Substitutions in a minibinder directed against Csx3

The binder covers a patch of the CRISPR-associated protein Csx3, from Bacteroidota, where a glycine-containing loop runs into a short helix beside a second loop. Exposed backbone, aliphatic side chains and charged groups lie close together on this surface. All structures and effects described here are computed, and none rests on a binding measurement.

The target sequence, which may be one domain of the protein, is: MHFELKEDEKWVVIHFEGEGIILPEELRTISPPDLVKLKLSHKGVVLSGRGPVWLYSFLTHFYHPAAFIATFDTHLNKAVVTSSHVSGFSEGDILEL

The starting binder, 63 residues long, is: MAYYFYIEGNPTPEEKLELSLILARKLRRLGKYSREEIYEMARMTFALSAEDYRELRREIDAD

A model of the two together, with the target as the first chain:
């Protein structure tokens, strides 16, 4: 599994590529980008990629310290905020990427 | 052998061999299956033809 990042002013987009197949056991071995090492821990995280709900649940928990969490919705072609620790972002907010 | 994983979309017949190679290599990286178990899991998962199964085995053996 590969991760790609795109930094914005208030968030970082974290895109994952599973190569068409994702094994549940990969959750033990994947290394999602470390926001502390990247000096991005003050930003929100936008999760993007084609994958199962249990991968999104895992990544959402992994990134719970982020300022906020959003997920990209391909039908909207936008991200939806699912949780936030900061004023200015609330669950249900729509982000333009 | 029953094994659960996520497959993106519905593979075409042409994509089955490529995806079977990806699955086999991911299963090998887990370090918990024999080579023969991996071949059988990939074959059954994608219902590989005899020709595609021989190619899968050839490619993985060459790794």
């Amino acid at each position: 599994m590969h991760f790609e990042l795109k930094e914005d002013e208030k968030w970082v987009v974290i895109h994952f590529e599973g190569e068409g197949i994702i094994l549940p056991e990969e959750l033990r071995t994947i290394s999602p980008p470390d926001l502390v090492k990247l000096k991005l821990s003050h930003k929100g995280v936008v999760l993007s990629g084609r994958g199962p709900v249990w991968l999104y649940s895992f990544l959402t928990h992994f990134y719970h310290p982020a300022a906020f969490i959003a997920t990209f919705d391909t039908h909207l072609n936008k991200a939806v905020v699912t949780s936030s620790h900061v004023s200015g972002f609330s669950e249900g907010d729509i982000l333009e990427l | 052998m029953a094994y659960y994983f996520y497959i993106e979309g519905n593979p075409t017949p042409e994509e089955k061999l490529e995806l079977s190679l990806i699955l086999a290599r991911k299963l090998r990286r887990l370090g918990k299956y024999s080579r023969e178990e991996i071949y059988e899991m990939a074959r059954m998962t994608f219902a590989l033809s005899a020709e595609d199964y021989r190619e899968l085995r050839r490619e993985i053996d060459a790794d």

Target residues are always labelled as such, and all others belong to the binder. In the starting model, Y6 and E8 of the binder's N-terminal loop form backbone hydrogen bonds with target I22 and G20, respectively, while the first helix lies across target E19, I21, L23 and E25. Each mutant is made from, and compared with, the best design so far, called the reference.

K26F is predicted to weaken binding greatly. In the reference, K26 reaches from the first helix to hydrogen bond with the backbone of target G18 and I21, forms salt bridges with target E19 and E26, and lies against target L23. The mutant yields no reliable model of the complex. Phenylalanine has neither a charge nor a side-chain donor, so it probably leaves this cluster of oxygen atoms without a partner. The starting design remains the reference.

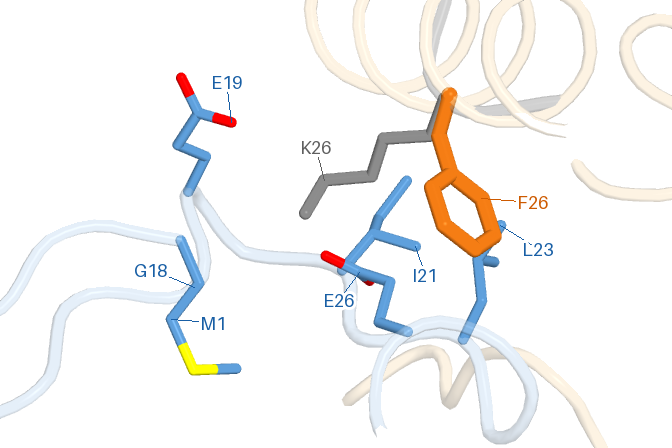
K26F laid onto the earlier design's pose near target G18, E19, I21, L23 and E26, with the old side chain in gray, the new one in orange and target residues in blue. In every panel, a dashed line is a polar contact in that particular model; a bond that most other predictions lack is treated as absent in the text.

The combination of G9D, K26Y and L30Y appears to hurt predicted binding severely. Before the change, loop residue G9 only grazes target R50, and L30, in the first helix, rests on target L23 and E25. The mutant cannot be placed on the target with confidence and is set aside. Another aromatic ring in place of the lysine could be explanation enough, although the three effects cannot be separated.

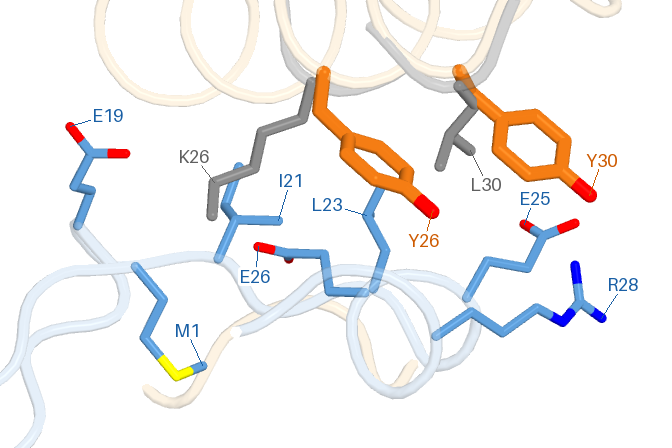
K26Y and L30Y laid onto the earlier design's pose, with target E19, I21, L23, E25, E26 and R28.

The E8A mutant is expected to bind about as well as the reference. Alanine keeps the backbone hydrogen bond to target G20 and still lies against target G20 and R50. The salt bridge to target R50 disappears, as does the one between K26 and target E19. Position 8 thus seems to contribute mainly through its backbone, perhaps because an exposed ion pair gains little over the same charges in water. The reference is unchanged.

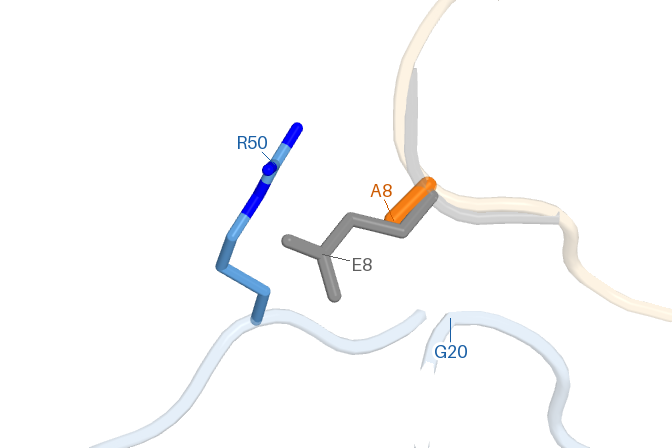
E8A beside target G20 and R50.

With F5L, E8A and D63E together, predicted binding improves. L5 sits on target L23 as the phenylalanine did, A8 keeps its backbone bond to target G20 but gives up target R50, and the C-terminal residue has no lasting contact in either form. Elsewhere, K26 gains packing against target I21 and K32 against target E25, while K26 loses its salt bridge to target E19 and L30 leaves target L23. A smaller residue at position 5 may let the binder settle differently, but no single substitution can be credited. All three are carried forward in the new reference.

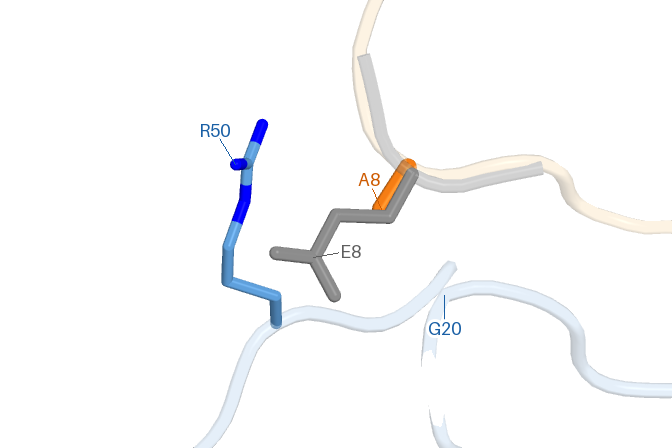
E8A in the triple mutant, with target G20 and R50.

The set L5A, L27S and F46P seems to do great harm to predicted binding, and no dependable pose is obtained. In the reference, L5 rests on target L23, L27 of the first helix brushes the same residue, and F46 of the second helix lies on target I21. Alanine and serine remove hydrophobic surface, and proline, lacking a backbone NH, may disrupt the helix. Any of these could be responsible, and none is kept.

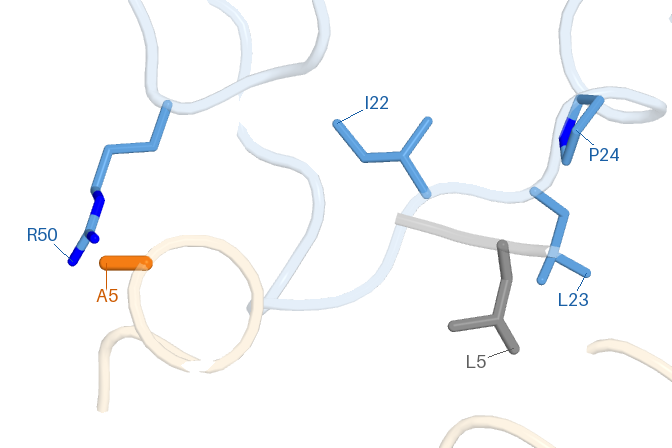
L5A laid onto the earlier design's pose, with target I22, L23, P24 and R50.

The mutant carrying Y3F, Y4N and I22M is predicted to bind less avidly than the reference. Without its hydroxyl, loop residue 3 loses the hydrogen bond to target E25 and has no steady contact. N4 only skims target P24, whereas Y4 lies against both target P24 and W54. In the first helix, M22 keeps the contact with target E19 but not that with target I21. Each substitution gives something up, so the decline cannot be assigned to one, and the reference stands.

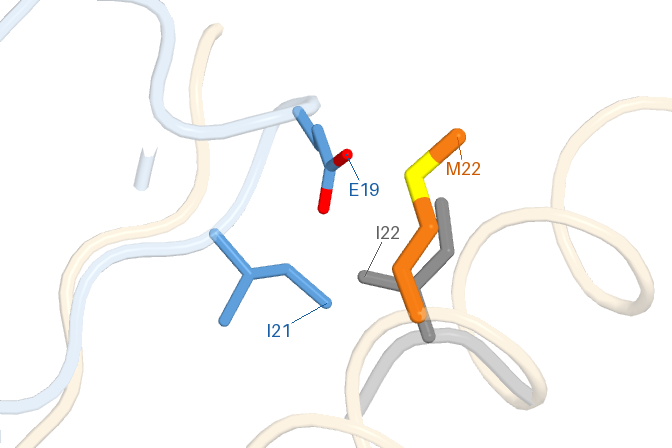
I22M with target E19 and I21.

For F46L, computed binding is essentially unchanged. The shorter leucine no longer holds contact with target I21, and I22 also loses its packing on that residue. The ring at position 46 therefore appears to be a peripheral part of the interface. The substitution offers no advantage and is not adopted.

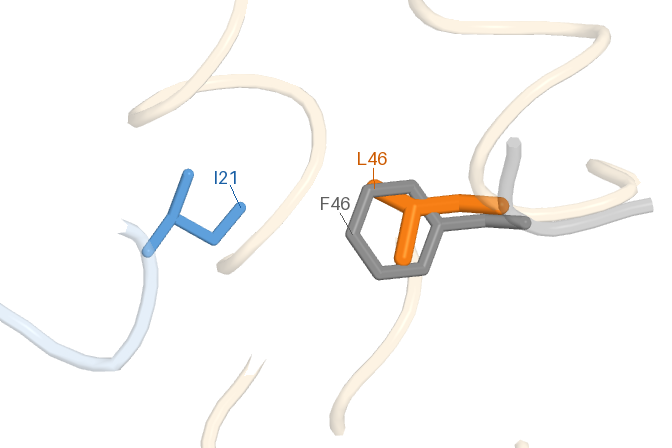
F46L with target I21.

Introducing L5F, L19V and K26Q seems to be very damaging to predicted binding, leaving no trustworthy model of the complex. L5F restores the starting residue over target L23, and L19V shortens a side chain of the first helix that rests on target I21. Glutamine at position 26 can still donate hydrogen bonds, but it is shorter than lysine and cannot form the salt bridge to target E26. That is a plausible cause, though it is not isolated here. The reference is retained.

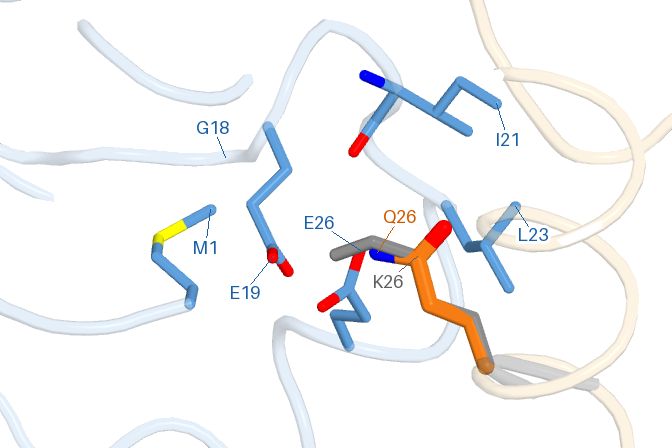
K26Q laid onto the earlier design's pose, with target G18, E19, I21, L23 and E26.

The K26N mutant is expected to bind far less avidly than the reference. The lysine it replaces bonds to the backbone of target G18 and I21, pairs with target E26, and lays its aliphatic stem along target I21 and L23. With asparagine, the binder's position is uncertain. Polarity alone is evidently insufficient, and the site probably calls for reach, positive charge or both. K26 stays.

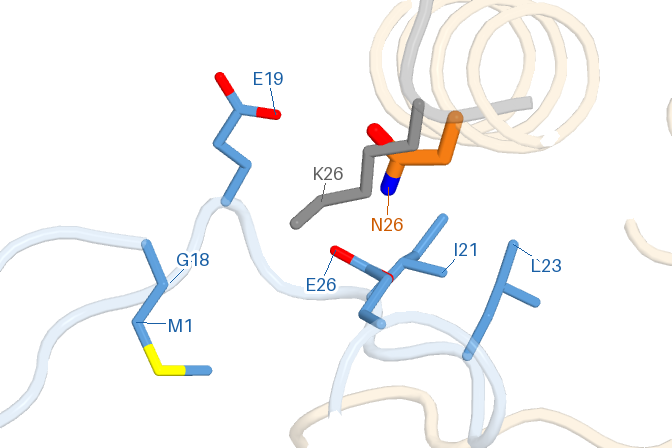
K26N among target G18, E19, I21, L23 and E26.

Y3W leaves predicted binding about where it is. Tryptophan trades the tyrosine's hydrogen bond to target E25 for packing on target L23. The binder's own L23 also meets target L23, while Y4 loses contact with target W54. The added hydrophobic contact may offset what is lost, and the reference keeps its tyrosine.

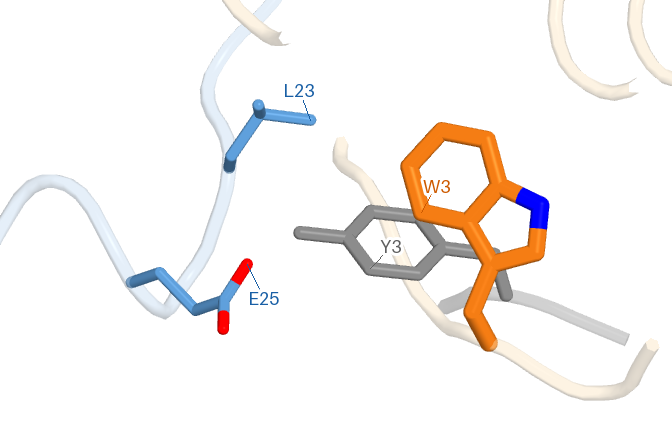
Y3W with target L23 and E25.

The I7H substitution appears to hurt predicted binding. Isoleucine at this loop position only brushes target G20, and histidine does little more, grazing target G20 and R50. The larger change is in the surrounding segment: the backbone bond to target I22 passes from Y6 to Y4, A2 meets target P24, and Y6 meets target G18. Y3 loses its bond to target E25, and L5 leaves target L23. This suggests that the segment slips in register, and that a hydrophobic, beta-branched residue at position 7 helps keep it aligned. The mutant is not carried forward.

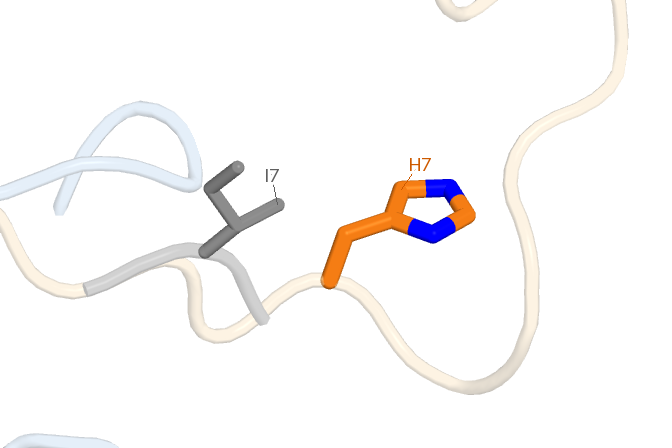
I7H, with the old binder laid onto the new pose and no target residue close enough to be drawn.

The K26E mutant is predicted to bind much more weakly than the reference, and it has no well-defined pose. A carboxylate cannot donate the lysine's hydrogen bonds to the backbone of target G18 and I21, and it would likely be repelled by target E19 and E26. Aromatic, amide and acidic replacements all fare badly, consistent with a need for a long, positively charged donor. The reference is unchanged.

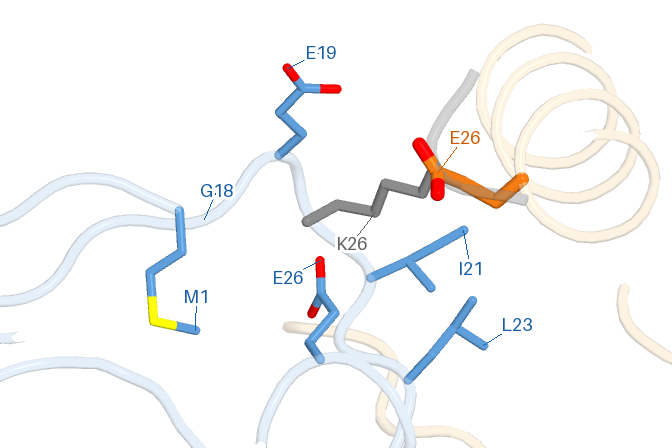
K26E among target G18, E19, I21, L23 and E26.

With Y4P, predicted binding improves. Proline only skims target P24, giving up the tyrosine's packing on target P24 and W54. The interface then rearranges: I7 settles on target I21, the binder's L23 meets target L23, and K26 regains its salt bridge to target E19. Meanwhile L19 and F46 lose their packing on target I21, and K26 its bond to that residue's backbone. Proline may help by restricting the loop's conformation, which the asparagine tried here earlier would not do. This mutant becomes the reference.

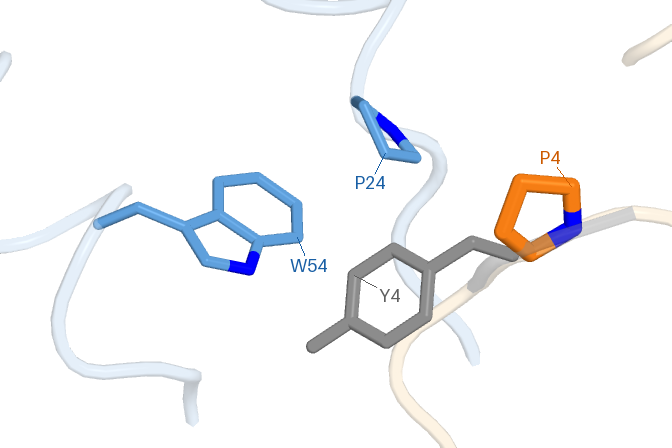
Y4P with target P24 and W54.

The M44E substitution seems to help predicted binding. Position 44, in the second helix, has no steady contact with the target as either methionine or glutamate. K26 recovers its hydrogen bond to the backbone of target I21 and loses the salt bridge to target E19. These contacts do not clearly explain the gain, which may arise within the binder itself. E44 joins the reference.

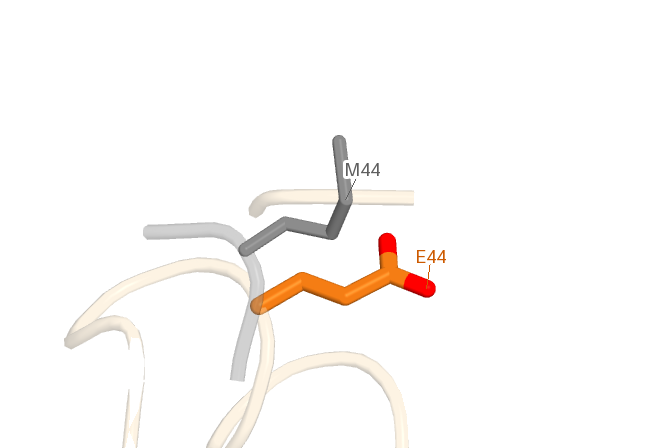
M44E, with no target residue close enough to be drawn.

The mutant combining Y3K, I7V and Y39L is expected to bind far less avidly than the reference. K3 stays against target L23 and replaces the hydrogen bond to target E25 with a salt bridge. V7 loses the isoleucine's packing on target I21 and merely grazes target G20, while position 39, in the second helix, remains clear of the target. L19 and F46 return to target I21, but L5 leaves it and K26 comes off target L23. The new ion pair does not rescue the design. Looser packing or a disturbed fold could be to blame, and none of the three substitutions is kept.

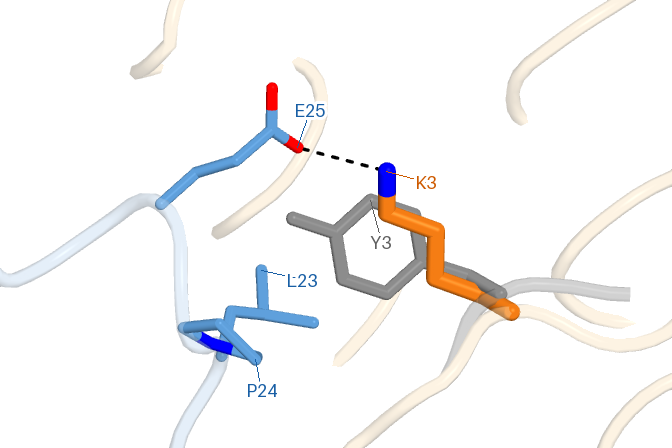
Y3K with target L23, P24 and E25.

For I7V, F46L and E59V together, predicted binding deteriorates sharply. V7 only brushes target G20 and I21, position 46 is marginal to target I21 before and after, and position 59, in the third helix, has no lasting contact. L5 and I22 both lose their packing on target I21, although L19 gains it. Since F46L is neutral in an earlier background and I7V recurs in two poor mutants, the shortened residue 7 is the leading suspect, but it is never tested alone. The reference stands.

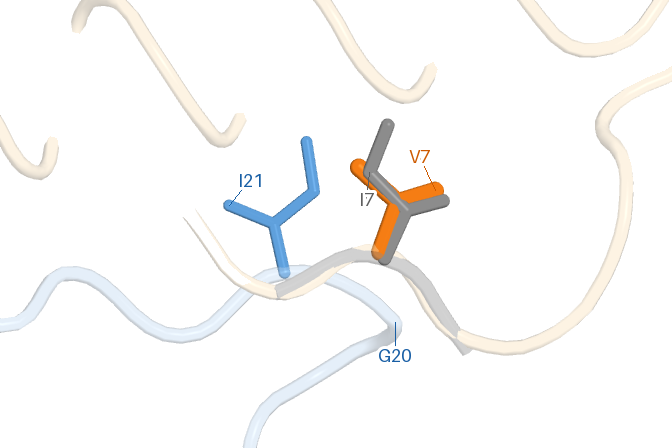
I7V with target G20 and I21.

The best design overall carries Y4P, F5L, E8A, M44E and D63E. It is predicted to bind far better than the starting design, and its interface is modelled with confidence.

Its sequence is: MAYPLYIAGNPTPEEKLELSLILARKLRRLGKYSREEIYEMARETFALSAEDYRELRREIDAE

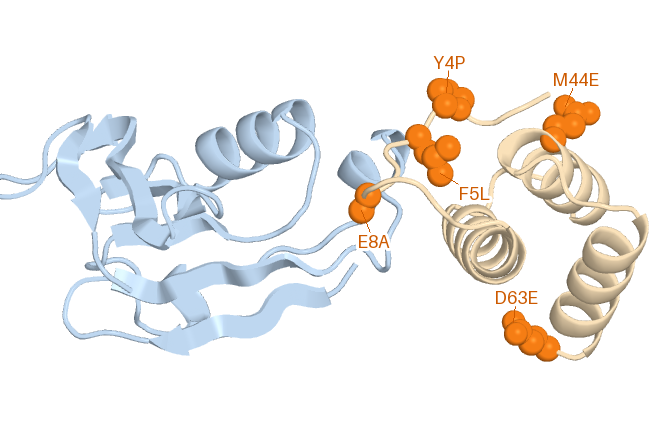
The whole final complex, with the target in pale blue, the binder in pale orange and the side chains that differ from the start as orange spheres.

Against this target, the predictions most clearly favor lysine at position 26, where it bonds to the backbone of target G18 and I21 and pairs with target E26. They also favor an N-terminal segment held in register, with the backbones of Y6 and A8 bonded to target I22 and G20, and the Y6 ring against target R50, G51 and P52. Target I21 and L23 are best covered by hydrophobic side chains, supplied by L5, I7, I22, L23 and L27. Target E25 is met by hydrogen bonds from Y3 and Y33 and a salt bridge from K32, though tryptophan serves about as well at position 3. Proline is preferred to tyrosine at position 4 and glutamate to methionine at position 44, whereas the salt bridges to target R50 and E19 and the ring at position 46 appear dispensable. The changes to avoid are aromatic, neutral polar or acidic residues at position 26, histidine and probably valine at position 7, and combinations that thin the hydrophobic cover over target I21 and L23.